The target is a bacterial RNA-binding S4 domain-containing protein: MNDPLKIIAELKEEFVELYKILKFEGLVESGGMAKQIIADGQVIVNGEVETRKRKKIIAGDKIEYSGQSIDVKGKKVKP

The starting design is this antibody Fv: VH: EVQLQQSGPELVKPGASVKVSCKASGYTFTYYAMYWVKQSHGKSLEWIGYINPGNGRTSYNQKFKGKATLTVDKSSSTAFMHLNSLTSEDSAVYYCARAIPAYGGGMAYWGQGTSVTVSS VL: DIVLTQSPASLAVSLGQRATISCKASQSLLEFGNNRLNWYQQKPGQPPKLLIYAASNRASAIPARFSGSGSGTDFTLNIHPVQEEDAATYYCQQTLSTPLTFGGGTKLEIK

Residues are numbered sequentially along each chain. Those marked VH or VL belong to the antibody, and the rest to the target. All structures and binding outcomes here are computed, with each verdict resting on a predicted score for the interface.

In CDR-H1, VH Y31 lies against helix residues M33, Q36 and I37, while VH A33 hydrogen-bonds through its backbone to S66. CDR-H2 reaches E25, G26, S66 and Q68, and framework VH K74 pairs with E29. CDR-H3 rests on I44 and G47, CDR-L1 faces K62 and E64, and CDR-L3 meets the N-terminal stretch around L5. Each mutant is built on and compared with the incumbent, the best design so far.

The first mutant combines Y to F at VH position 32, Y to E at VH position 50 and F to G at VL position 32. Predicted affinity falls sharply, and no reliable pose emerges. VH Y50 normally covers L5 and hydrogen-bonds to S66 and Q68, so a charge beside that leucine is a plausible problem, though the three mutations cannot be separated.

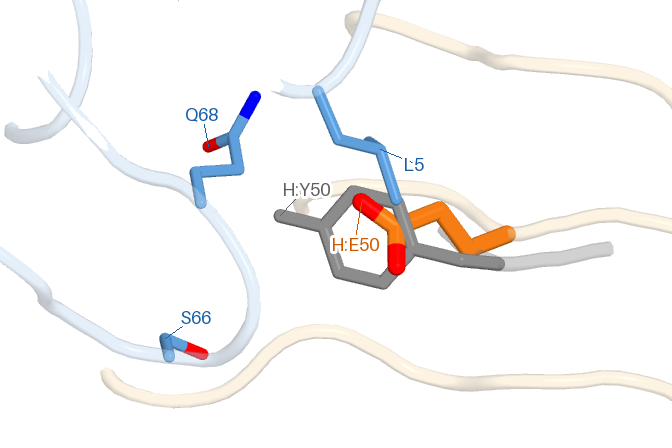
VH Y50E with L5, S66 and Q68; close-ups show the old side chain in gray, the new in orange and target residues in blue. Each close-up shows one of several predicted models, with close polar atoms joined by dashes; the text follows the consensus of the predictions, so the two can differ.

With F to T at VL position 32 alone, predicted affinity holds steady. The CDR-L1 ring lies on N46 and K62, whereas threonine only grazes K62. VL E31 picks up a salt bridge to K6, which may compensate.

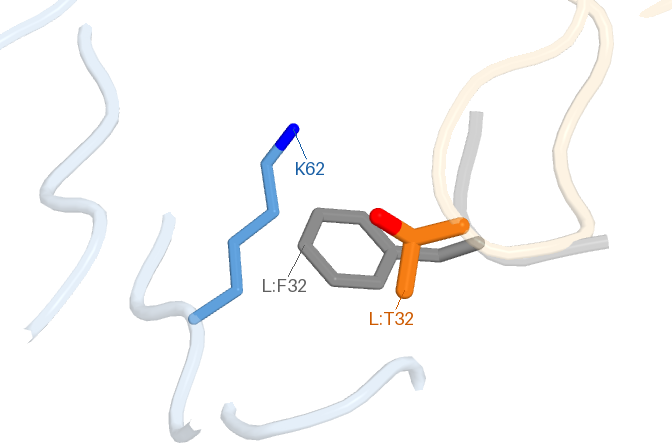
VL F32T near K62, with the old binder overlaid on the new pose.

S to Q at VL position 97 leaves the score about level. This CDR-L3 residue trades a glancing contact with K6 for one with D3, so neither side chain seems to contribute much.

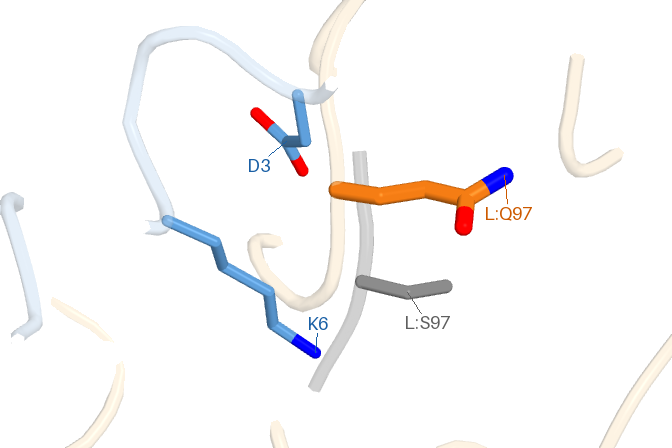
VL S97Q with D3 and K6.

Changing P to A at VH position 101, in CDR-H3, makes no real difference to predicted binding. Proline skims Q42 and I44, and alanine settles on Q42, but VH Y103 loses G47 in what looks like an even exchange.

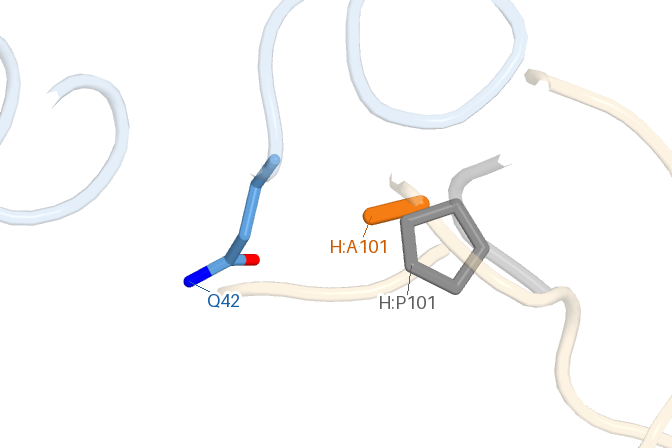
VH P101A beside Q42.

The next mutant has T to N at VH position 30, N to F at VH position 55 and S to I at VL position 97, and it scores much like the incumbent. VH F55 replaces a hydrogen bond to the G26 backbone with packing on G26, V28 and E29. VH N30 stays marginal, VL I97 finds no lasting partner, and VH Y50 loses its bond to S66, so gains and losses could be cancelling.

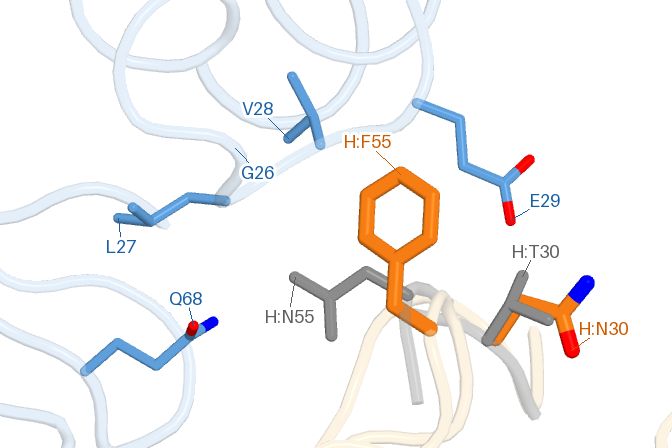
VH N55F and T30N, with the G26 to E29 loop and Q68.

N to S at VH position 52 is predicted to impair binding, and the pose becomes uncertain. The asparagine only brushes L27 and Q68, so its contacts do not explain the loss. It may help shape CDR-H2.

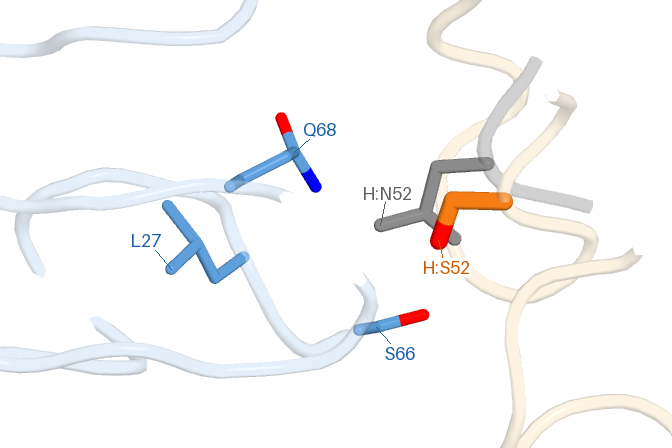
VH N52S with L27, S66 and Q68.

Three VH mutations come next: Y to F at position 31, Y to H at position 32 and Y to H at position 50. Predicted affinity rises greatly, and this becomes the incumbent. VH F31 keeps the helix packing and the backbone bond to Y65, while VH H32 sits only lightly on Q42 and S66. VH H50 still covers L5, but now bonds to the G67 backbone in place of S66 and Q68, and VH N52 and N55 take up hydrogen bonds to Q68. The smaller ring may let CDR-H2 seat better, although the gain belongs to the set.

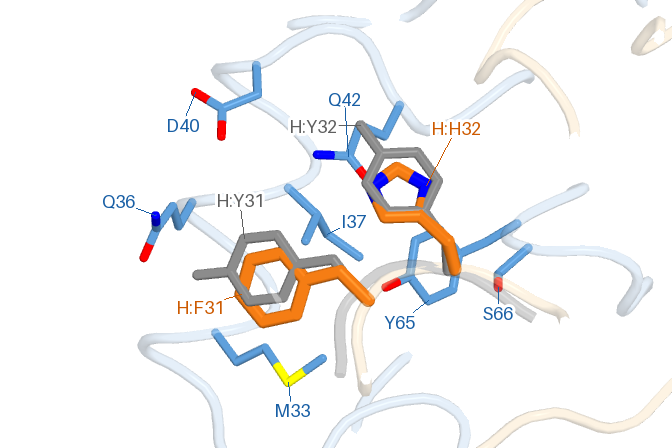
VH Y31F and Y32H, with M33, Q36, I37, Q42, Y65 and S66.

Combining F to L at VH position 31, F to T at VL position 32 and T to M at VL position 98 is predicted to diminish binding severely, leaving no dependable pose. The mutant gives up a ring on the helix, another on N46, G47 and K62, and a threonine bonded to K6. Since VL T32 is tolerated in the starting design, the other two mutations are the likelier suspects.

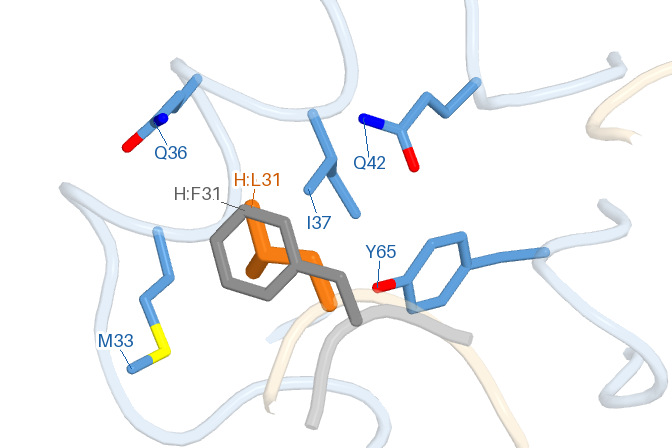
VH F31L with M33, Q36, I37, Q42 and Y65.

N to V at VH position 55 is predicted to improve binding and is carried forward. Hydrogen bonds to G26 and Q68 give way to packing on L27, V28 and E29, while VH N52 gains a bond to the L27 backbone. A compact nonpolar group seems to suit this partly greasy loop. Phenylalanine packs here too without a net gain, but in a different background and alongside other mutations.

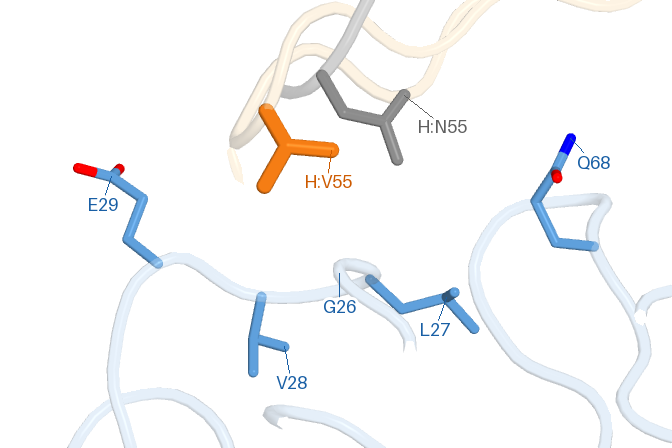
VH N55V with the G26 to E29 loop and Q68.

After L to F at VL position 96, predicted affinity is essentially unchanged. Leucine is only fleetingly near D3, and the ring finds no stable partner at this CDR-L3 edge.

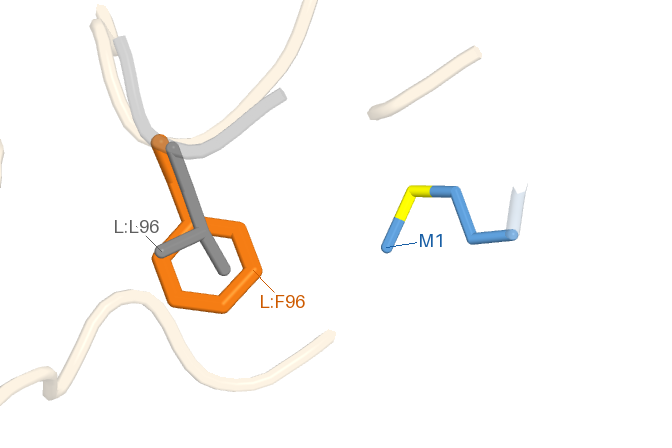
VL L96F with M1.

Reverting F to Y at VH position 31 also gives a tie by the score. Both rings cover M33, Q36 and I37 and keep the backbone bond to Y65. The hydroxyl appears unimportant, which points to the histidines, singly or together, as the source of the earlier large gain.

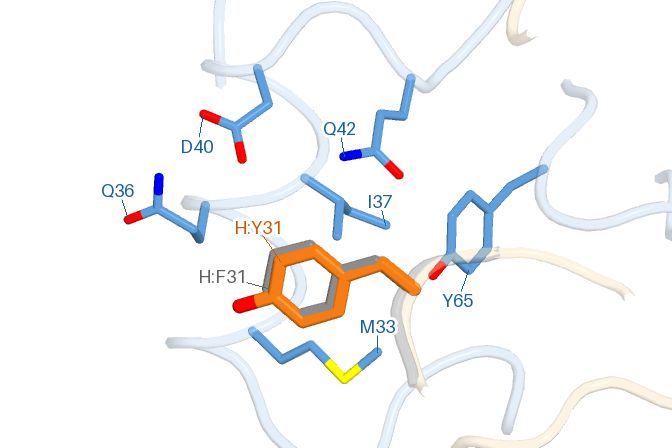
VH F31Y with M33, Q36, I37, Q42 and Y65.

E to Y at VL position 31 has little effect on predicted binding. Glutamate pairs with K62 but sits near the like charge of E64. Tyrosine gives up the salt bridge, packs on G47, K62 and E64, and hydrogen-bonds to E64. Meanwhile VH Y103 loses I44 and G47, perhaps offsetting any benefit.

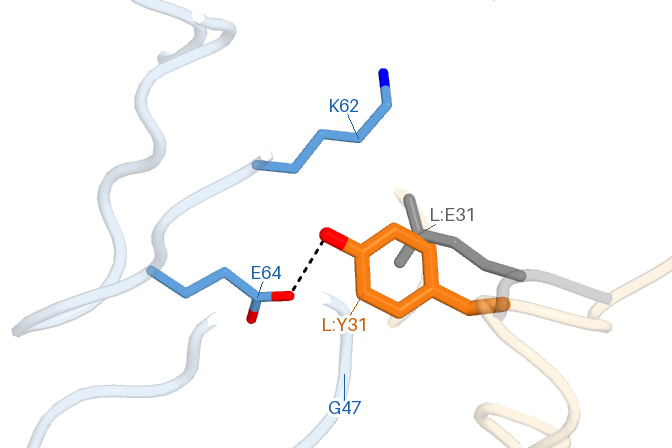
VL E31Y with G47, K62 and E64.

A mutant with N to A at VH position 52, G to V at VH position 54 and E to A at VL position 31 is inferior by the score. VH V54 adds packing on V28, E29 and M33, but VH A52 lacks the bond to L27, VH V55 slips off L27, and VL A31 loses K62. The added packing apparently cannot cover these losses.

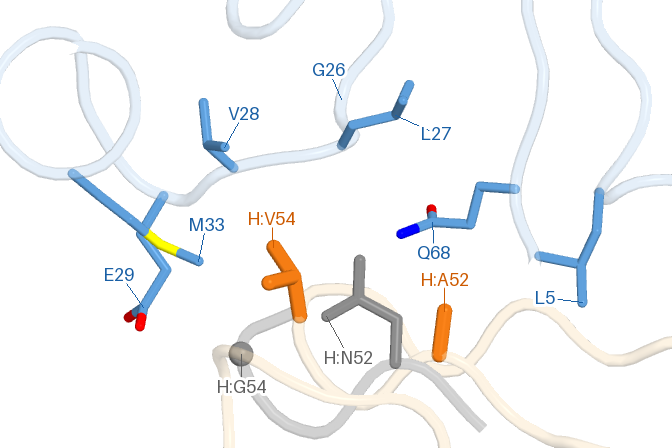
VH G54V and N52A, with the G26 to E29 loop, M33 and Q68.

With N to I at VH position 52, E to D at VL position 31 and R to E at VL position 36, predicted affinity falls steeply and the pose cannot be trusted. Isoleucine has no side-chain donor for the L27 backbone, aspartate has less reach toward K62, and VL E36 puts an acid where arginine pairs with E64. Any of these could contribute.

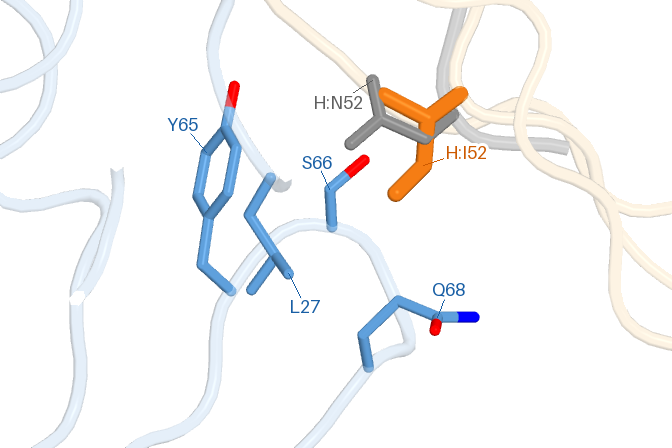
VH N52I overlaid on the earlier design's pose, with L27, Y65, S66 and Q68.

T to A at VL position 98 is predicted to boost binding, giving a new incumbent. Alanine drops the side-chain hydrogen bond to D3 but keeps the backbone one and the packing on P4 and L5. VL L100 now reaches L5 too, suggesting that a smaller residue lets CDR-L3 close around that leucine.

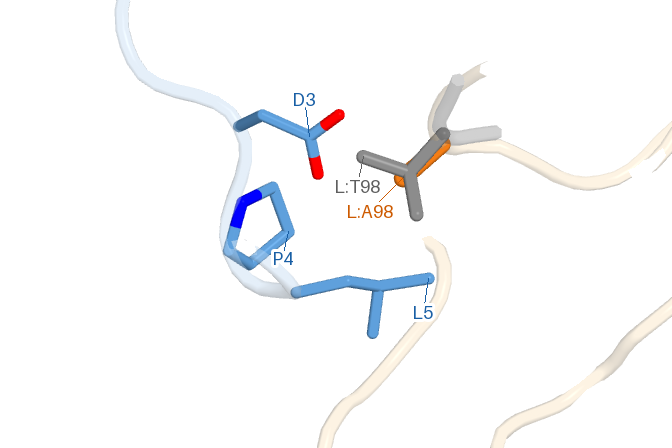
VL T98A with D3, P4 and L5.

Going from A to V at VH position 33 lowers predicted affinity. Valine keeps the S66 contacts and adds Q68, but VH H50 loses G67 and VH V55 loses L27. The extra bulk probably nudges CDR-H2 out of place.

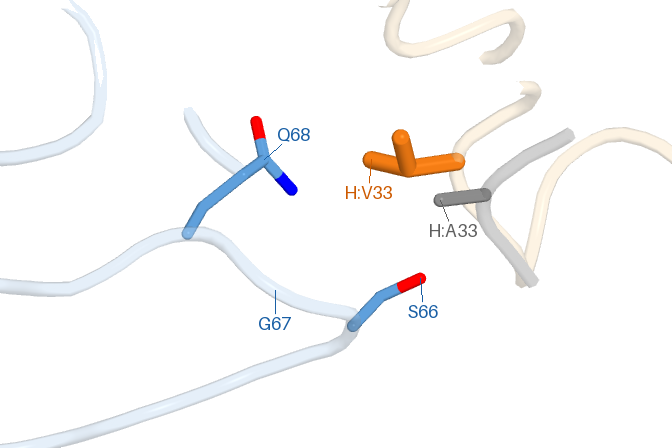
VH A33V with S66, G67 and Q68.

S to N at VL position 97 is neutral by the score. A faint contact with D3 disappears, and nothing else shifts appreciably.

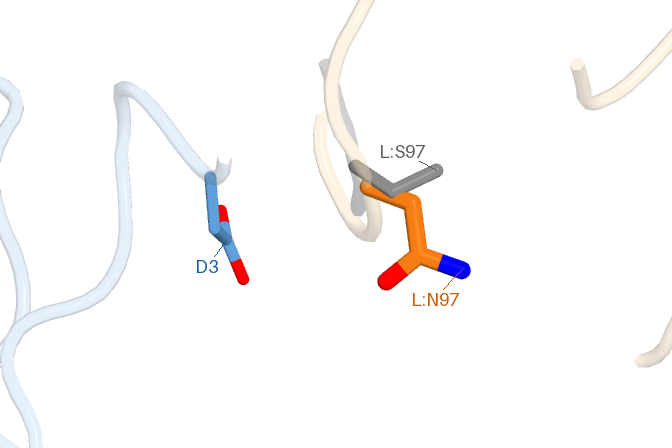
VL S97N with D3.

R to K at VH position 57 leaves predicted affinity about where it is. Lysine keeps Q68 but loses arginine's packing on L27 and its bond to the E25 backbone, so those contacts seem dispensable.

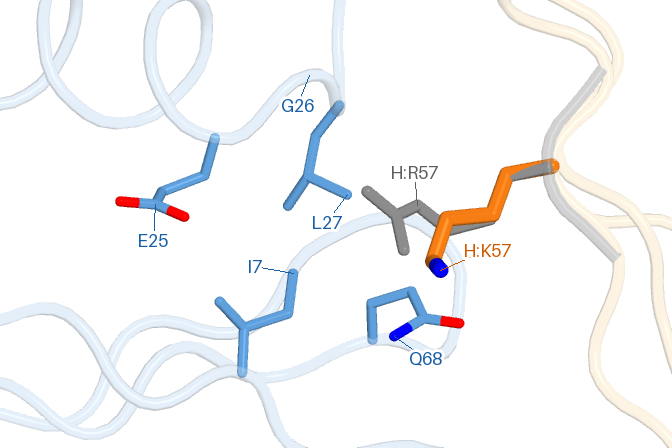
VH R57K with E25, L27 and Q68.

The best design overall carries VH F31, H32, H50 and V55 with VL A98. It has a confidently modelled interface and is predicted to bind far better than the start: VH: EVQLQQSGPELVKPGASVKVSCKASGYTFTFHAMYWVKQSHGKSLEWIGHINPGVGRTSYNQKFKGKATLTVDKSSSTAFMHLNSLTSEDSAVYYCARAIPAYGGGMAYWGQGTSVTVSS VL: DIVLTQSPASLAVSLGQRATISCKASQSLLEFGNNRLNWYQQKPGQPPKLLIYAASNRASAIPARFSGSGSGTDFTLNIHPVQEEDAATYYCQQTLSAPLTFGGGTKLEIK

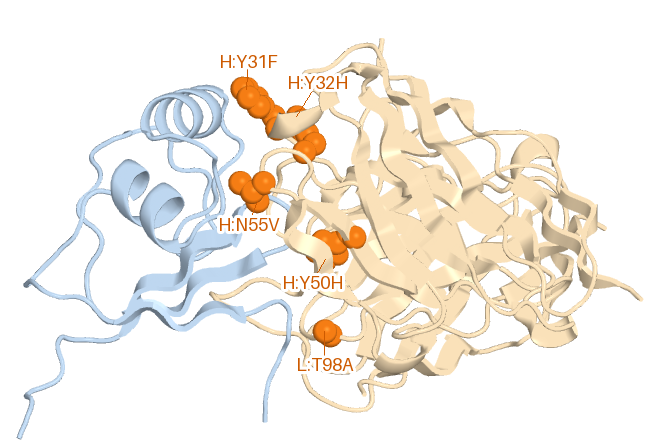
The final complex, with the target pale blue, the binder pale orange and side chains that differ from the start as orange spheres.

The predictions favor an aromatic ring, F or Y, at VH 31 against the M33, Q36 and I37 helix, and a small residue at VH 33 beside S66. They favor histidine at VH 32 near Q42 together with histidine at VH 50 on L5 and G67, though neither is tested alone. The L27 to E29 loop is best met by compact, nonpolar valine at VH 55 and by asparagine at VH 52, where every mutant carrying a replacement scores lower. Around P4 and L5, alanine is preferred at VL 98.

VL 32, 96 and 97 and VH 57 and 101 tolerate the substitutions tried singly, and VL 31 accepts E or Y. Avoid extra bulk at VH 33 and the loss of VH N52. On the weaker evidence of combined mutants, also be wary of an acid at VH 50 or VL 36, leucine at VH 31 and a long side chain at VL 98.